The target is a cyclin-like domain-containing protein from Clastoptera arizonana. The site combines helical surface with neighboring loops, and it mixes greasy side chains with charged ones. Our binder is a nanobody, and both chains are numbered sequentially as shown.

Here is the target: MYNSSTHFKNWTLSCEEDLLWKKLNVNIKYIKKLKETKGINDEFLLSAIEEQTIVQHYKIKLYDFCKRMVPKLPQNVINTAFHYYERFFLTVSVMEHHPKEILVTCVYLAAKIEEFFLPLFKFVANLKGNQENAREVILSKEIVILEYLNFNLVVYHPFKPLDGFFIHLKVGI

And here is the starting binder: EVQLVESGGGLVQTGDSLRLSCAASGSTFDFPIMAWFRQAPGKQRELVARVDLLGSTKYADFAKVRFTISRDTAKQTVYLQMSSLRPEDTAVYYCAVTEGYEPYWGQGTQVTVSS

Modelled complex:
Amino acid sequence: MYNSSTHFKNWTLSCEEDLLWKKLNVNIKYIKKLKETKGINDEFLLSAIEEQTIVQHYKIKLYDFCKRMVPKLPQNVINTAFHYYERFFLTVSVMEHHPKEILVTCVYLAAKIEEFFLPLFKFVANLKGNQENAREVILSKEIVILEYLNFNLVVYHPFKPLDGFFIHLKVGI
Amino acid sequence: EVQLVESGGGLVQTGDSLRLSCAASGSTFDFPIMAWFRQAPGKQRELVARVDLLGSTKYADFAKVRFTISRDTAKQTVYLQMSSLRPEDTAVYYCAVTEGYEPYWGQGTQVTVSS
């Protein structure tokens, strides 16, 4: 009675569980790499759950950035940027590539792929801080993102009209 | 270039309270982890407490009851409220933050607890 029917049925059930296991493997592999090469203290390492929490936090930042962009981004550009961001962090640890650098680069890359004309100098004008540093980061991370997405950049998204009621917590600066 | 400025250390009596603060500057990114460590003479540096972007905290066992870490993300400042201080808490207290995987360290602030 110990018991293939109950355990196997529970084991087979969720794409979300498969994604969680994939993210755990990414976390474990990168922690192992850091310990072997850098001797990092455990107190500065992130668990897979902590990484996911950070990824979700910066997804909110990505949405806010897209909404305040000048010129205004088409919805297909926004949707593609979210897809790139989510796919990237399925296979890459936030300890390897900071989500803030990746999110801005995802928006720039999405604009290029969706054929929304947006020169890099106009894009970086939307960013706070050092614009020349931002330009260098975007150019370097663009190649990284392309490699992890395996150069498959065209995205078909079903439009989701059910986003009608949500509350954005705006953390004011 | 990340810079850290600690303050709030000093000489106190057993049973007193102190509040340490550490202001970070030089980054446009929110720090994933802000933390306090301490090092007593002749001992290894040890974690006291850490706090992440979302306010989730982790404490060393000696700190769980008597110490509270908090952060103000808008000011990029981390605090350590220490109460019921004991002579064993005498140490240099260091602020640390992360950007990516690299920790940045403050210069430390001395806390001395007399009997």

At the outset, the binder's framework and its CDR1 and CDR3 loops gather around target Phe44, while CDR2 faces the helix carrying target Glu50. Every structure and outcome here is predicted by computation, and none is measured. Each design is made from the running best and compared with it.

## Design 1: Asp52Asn

We begin in CDR2 with Asp52Asn. The aspartate sits close to target Glu50, acid beside acid. Against the target, this substitution is predicted to make for a better binder, and it becomes the running best. Asparagine hydrogen-bonds to Glu50, plausibly turning repulsion into attraction. Elsewhere, binder Asp30 gains a hydrogen bond to target Tyr58, and binder Lys58 a salt bridge to target Glu43.

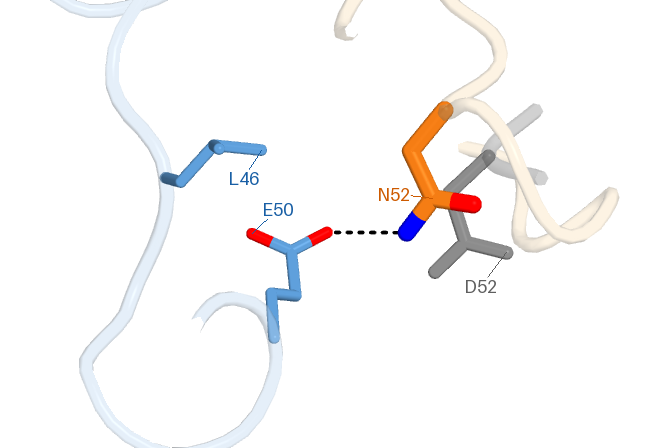
Asp52Asn beside target Leu46 and Glu50, with the old side chain gray, the new one orange and target residues blue. The close-ups each come from a single predicted structure, whose polar contacts are dashed; the text goes by what most predictions agree on, which may be fewer bonds.

## Design 2: Tyr101Arg

Now to CDR3 and Tyr101Arg. The tyrosine packs against target Leu34 and Lys38, and its backbone hydrogen-bonds to that of target Met95. Modeling suggests that the binder loses affinity, so tyrosine stays. Arginine gives up those contacts and lies near target Lys141, where like charges probably repel.

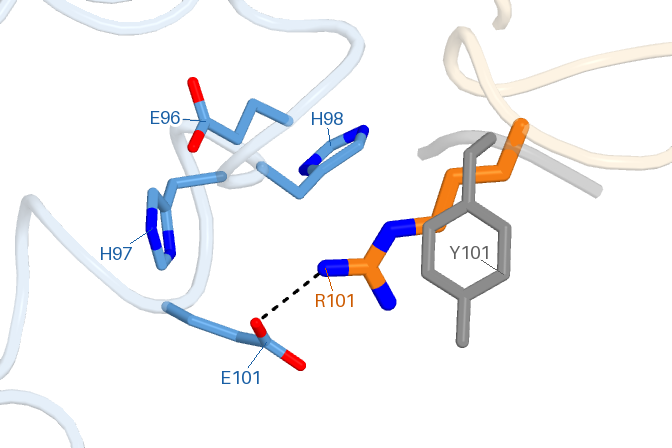
Tyr101Arg with target Glu96, His97, His98 and Glu101, the old binder overlaid on the new pose.

## Design 3: Tyr101Leu

Tyr101Leu replaces that same ring, again beside target Leu34 and Lys38. If the binder takes on leucine, its predicted engagement is impaired, and we keep tyrosine. Leucine lies against target Tyr30, Leu34 and Lys38, but the backbone bond to Met95 goes, and CDR1 loses contacts with target His98 and Lys100. Greasy packing alone seems insufficient here.

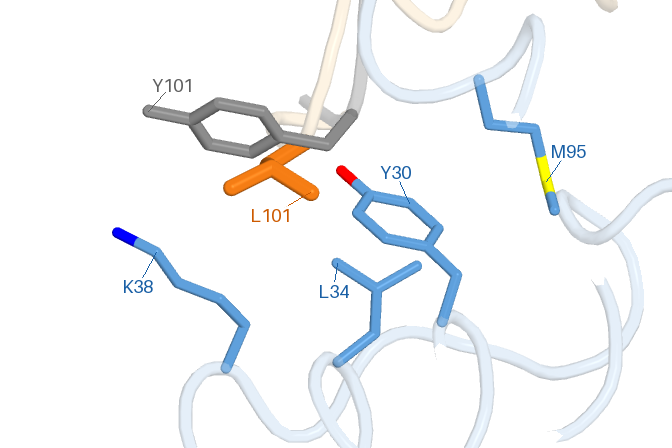
Tyr101Leu among target Tyr30, Leu34, Lys38 and Met95.

## Design 4: Arg50Tyr

Arg50Tyr changes a CDR2 residue that salt-bridges target Glu50 and hydrogen-bonds to the backbone of target Glu43. The substitution makes for a far worse predicted binder and is dropped. No reliable binding arrangement emerges, so we have no new contacts to inspect. Presumably this acidic patch needs the positive charge.

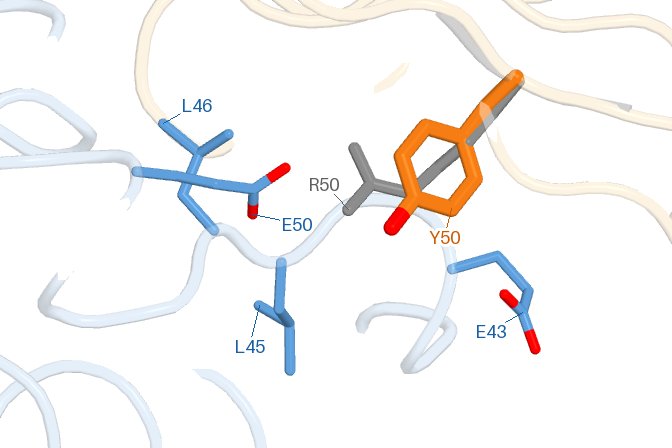
Arg50Tyr overlaid on the earlier pose, with target Glu43, Leu45, Leu46 and Glu50.

## Design 5: Phe29Leu

In CDR1, Phe29Leu replaces a ring resting on target His98, Lys100 and Glu101. Modeling suggests a large gain in affinity, and this is our new running best. Leucine keeps the same partners, while binder Pro32 slips away from His98. The smaller side chain may fit more comfortably, but the contacts don't explain so large a gain.

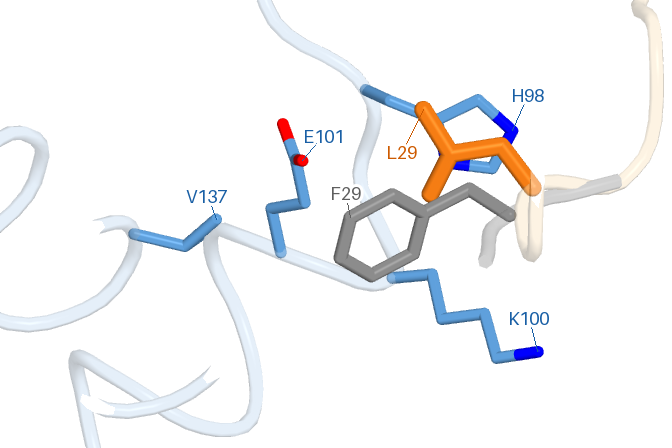
Phe29Leu near target His98, Lys100, Glu101 and Val137.

## Design 6: Arg50Tyr and Leu53Val

Here Arg50Tyr is paired with Leu53Val in CDR2. The arginine holds target Glu50 and the Glu43 backbone, and the leucine leans on target Ile54 and Tyr58. With both substitutions, predicted engagement is severely impaired, and neither is kept. Again the complex cannot be placed with confidence. Arg50Tyr did that alone, so we learn little about valine.

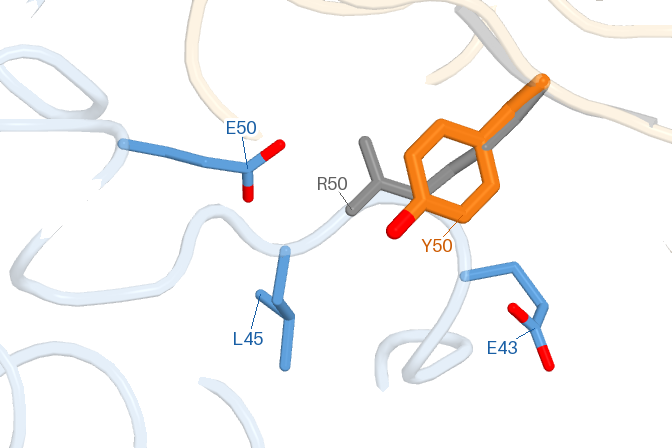
Arg50Tyr overlaid on the earlier pose, beside target Glu43, Leu45 and Glu50.

## Design 7: Lys58Thr

Lys58Thr removes the CDR2 lysine that salt-bridges target Glu43. Predicted binding is essentially unchanged, and the running best stands. Threonine makes no lasting contact, while binder Arg50 now packs against Glu43. The bridge appears dispensable, perhaps because water competes for it.

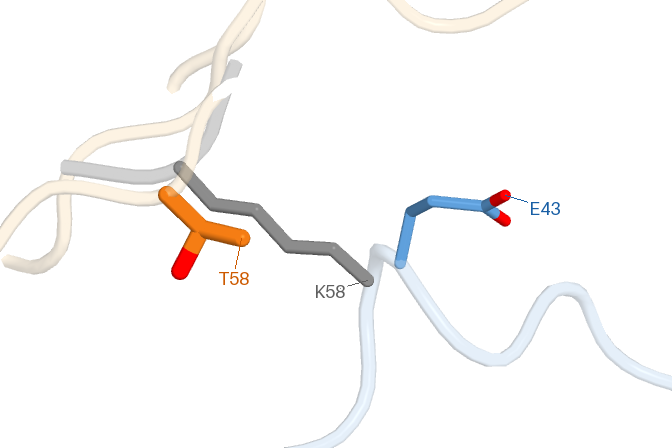
Lys58Thr next to target Glu43.

## Design 8: Leu54Lys and Ser56Asn

Staying in CDR2, we have Leu54Lys with Ser56Asn. The leucine covers target Thr53, Ile54 and His57, and the serine grazes target Glu50. Modeling suggests that the binder loses much affinity, so both are discarded. Lysine retains only Thr53, and asparagine finds no steady partner. Lost hydrophobic cover is a likely cause, though we cannot separate the substitutions.

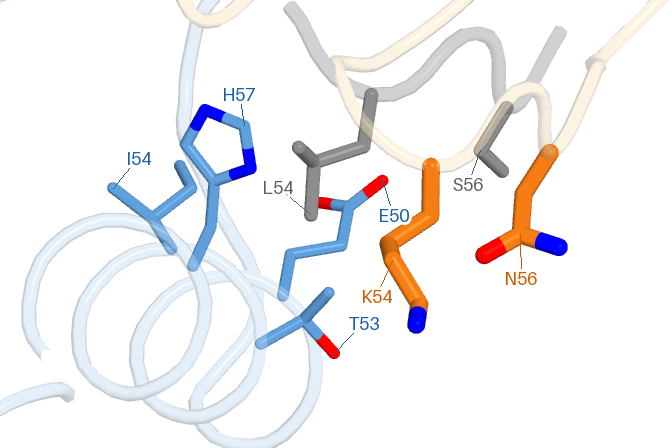
Leu54Lys and Ser56Asn facing target Glu50, Thr53, Ile54 and His57.

## Design 9: Ala35Phe

Ala35Phe enlarges a CDR1 residue that just brushes target Phe44. If the binder takes on this ring, its predicted engagement is preserved, and we stay with alanine. The ring meets target Glu43 and Phe44, but binder Ile33 and Ala96 lose Phe44, with Ile33 moving to target Leu45. It looks like an even trade.

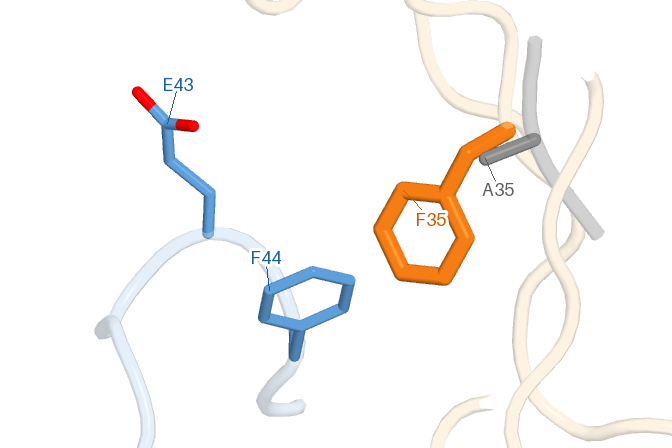
Ala35Phe alongside target Glu43 and Phe44.

## Design 10: Lys58Thr and Tyr101Asn

Next, Lys58Thr joins Tyr101Asn. The lysine pairs with target Glu43, and the tyrosine lies on target Leu34 and Lys38. Together they make for about the same predicted binding, and neither is adopted. Threonine again has no stable partner. Asparagine packs against target Tyr30, Leu34 and Lys38, and hydrogen-bonds to Tyr30 and the target's Met95 backbone. Binder Glu102 gains a salt bridge to Lys38, while binder Arg50 trades its bond to the Glu43 backbone for packing. The new polar contacts may compensate for the ring.

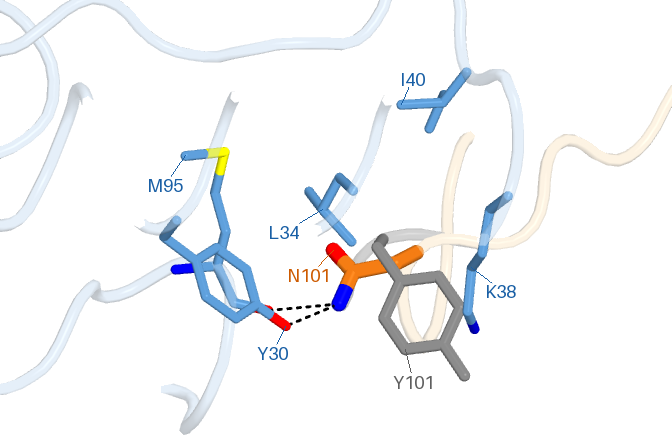
Tyr101Asn amid target Tyr30, Leu34, Lys38, Ile40 and Met95.

## Design 11: Thr28Asp and Glu99Leu

Thr28Asp in CDR1 comes with Glu99Leu in CDR3. The threonine's backbone hydrogen-bonds to target Lys100, and the glutamate has no consistent partner. Modeling suggests that the binder gains affinity, and both enter the running best. Aspartate keeps the backbone bond, and leucine lightly touches target His98. These small differences neither explain the gain nor tell us which substitution matters.

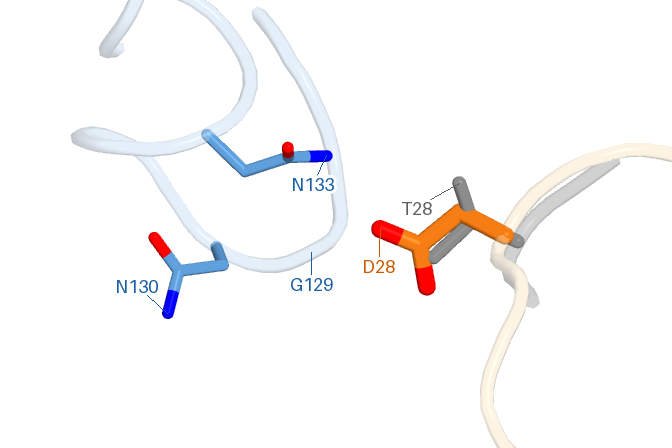
Thr28Asp near target Gly129, Asn130 and Asn133.

## Design 12: Leu29Ser

Leu29Ser revisits the CDR1 residue nestled against target His98, Lys100 and Glu101. With serine, predicted engagement is greatly impaired, so leucine stays. Serine only skims target Tyr58, His98 and Lys100. Binder Leu99 settles onto His98, but binder Leu54 loses target His57. Position 29 seems to want moderate hydrophobic bulk, less than phenylalanine and more than serine.

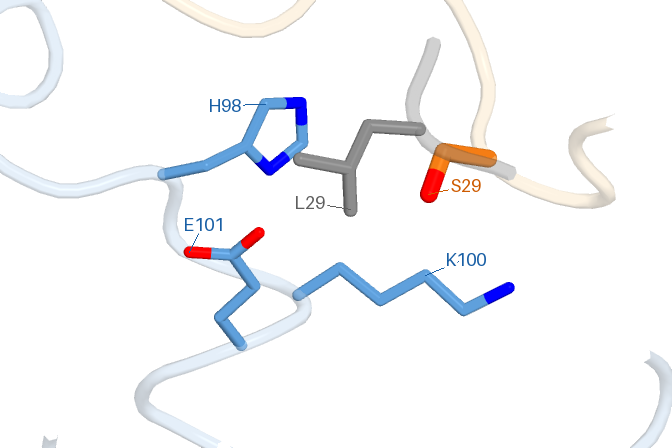
Leu29Ser beside target His98, Lys100 and Glu101.

## Design 13: Leu54His and Tyr101Gln

Leu54His and Tyr101Gln alter the leucine over target Thr53, Ile54 and His57 and the tyrosine over target Leu34 and Lys38. The pair makes for a worse predicted binder and is set aside. Histidine keeps only Thr53. Glutamine merely brushes its surroundings, including target Tyr30, Lys38 and Met95, although binder Glu102 picks up Lys38. Thinner packing at either position could be responsible.

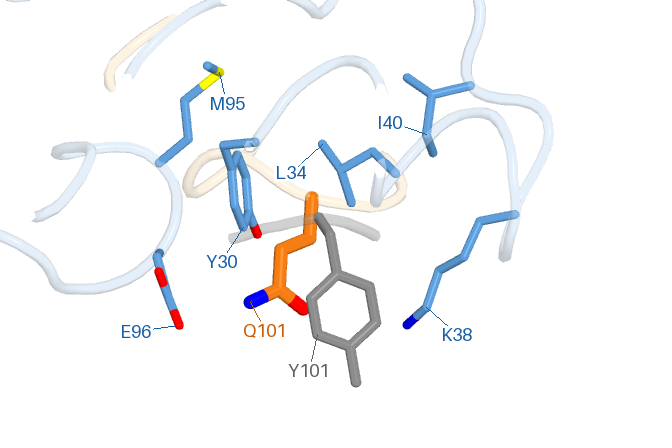
Tyr101Gln with target Tyr30, Leu34, Lys38, Ile40, Met95 and Glu96.

## Design 14: Pro32Leu

Back in CDR1, Pro32Leu replaces a proline in faint contact with target Leu46. Modeling suggests that affinity rises, and this becomes the running best. Leucine reaches target Leu46, Val94, Met95 and His98, probably filling a largely hydrophobic space that proline leaves open.

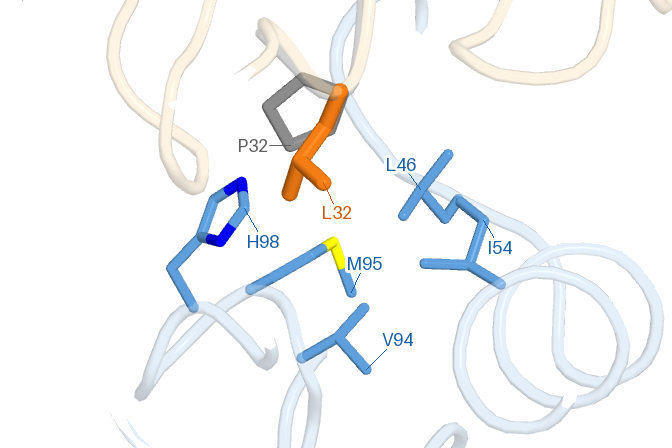
Pro32Leu among target Leu46, Ile54, Val94, Met95 and His98.

## Design 15: Ala96Gln

Ala96Gln lengthens a CDR3 residue that sits against target Phe44. If the binder takes on glutamine, its predicted engagement is impaired, so alanine remains. Glutamine still meets Phe44, but binder Ile33 shifts from it to target Leu45. Binder Phe37 loses target Glu43, and binder Lys58 swaps its salt bridge for a bond to the Glu43 backbone. A longer, polar side chain probably unsettles this snug cluster.

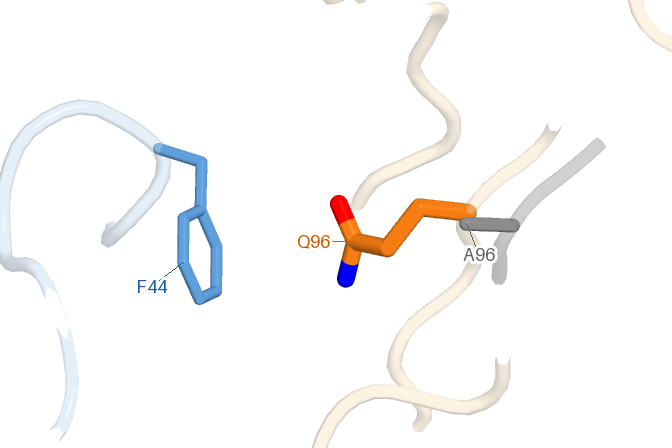
Ala96Gln against target Phe44.

## Design 16: Leu32Ile and Gly100Asp

Leu32Ile is combined with Gly100Asp in CDR3. The leucine contacts target Leu46, Val94, Met95 and His98, and the glycine grazes target Phe44 and Met95. These substitutions make for a worse predicted binder and are left out. Isoleucine keeps Leu46 and His98 and adds target Ile54, but loses Val94 and Met95, while aspartate presses on Met95. Either the altered branching or a charge against methionine might be the cost.

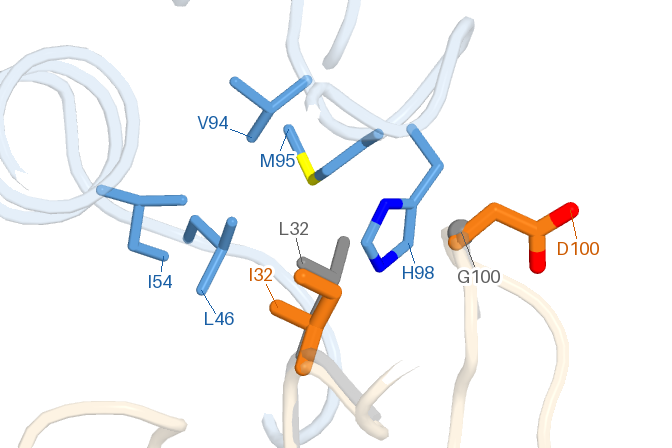
Leu32Ile and Gly100Asp with target Leu46, Ile54, Val94, Met95 and His98.

## What the target wants

The overall best is design 14, carrying Thr28Asp, Phe29Leu, Pro32Leu, Asp52Asn and Glu99Leu. It is predicted to bind far better than the start, with a confidently modeled interface.

Its sequence is: EVQLVESGGGLVQTGDSLRLSCAASGSDLDFLIMAWFRQAPGKQRELVARVNLLGSTKYADFAKVRFTISRDTAKQTVYLQMSSLRPEDTAVYYCAVTLGYEPYWGQGTQVTVSS

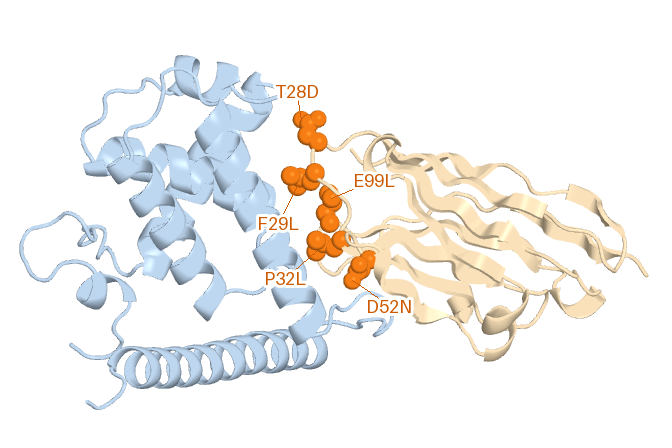
The whole final complex, with the target pale blue, the binder pale orange and side chains that differ from the start as orange spheres.

The predictions favor a binder with arginine at 50 and neutral asparagine at 52, both facing target Glu50. They favor leucine at 29 against target His98, and at 32 against target Leu46, Val94 and Met95. Leucine also appears to suit 54, over the target helix, though it was only replaced in paired substitutions. Binder Asp28 and Leu99 are supported only as a pair.

Around target Phe44, the models keep binder Ile33, Phe37, Thr98, Pro103 and Trp105, with small alanine at 96. Binder position 101 seems to want packing on target Leu34 and Lys38 together with hydrogen bonding, as tyrosine or asparagine can offer. The salt bridge from binder Lys58 looks optional.

Finally, the predictions argue against tyrosine at binder position 50, aspartate at 52, serine at 29, glutamine at 96, and arginine or leucine at 101.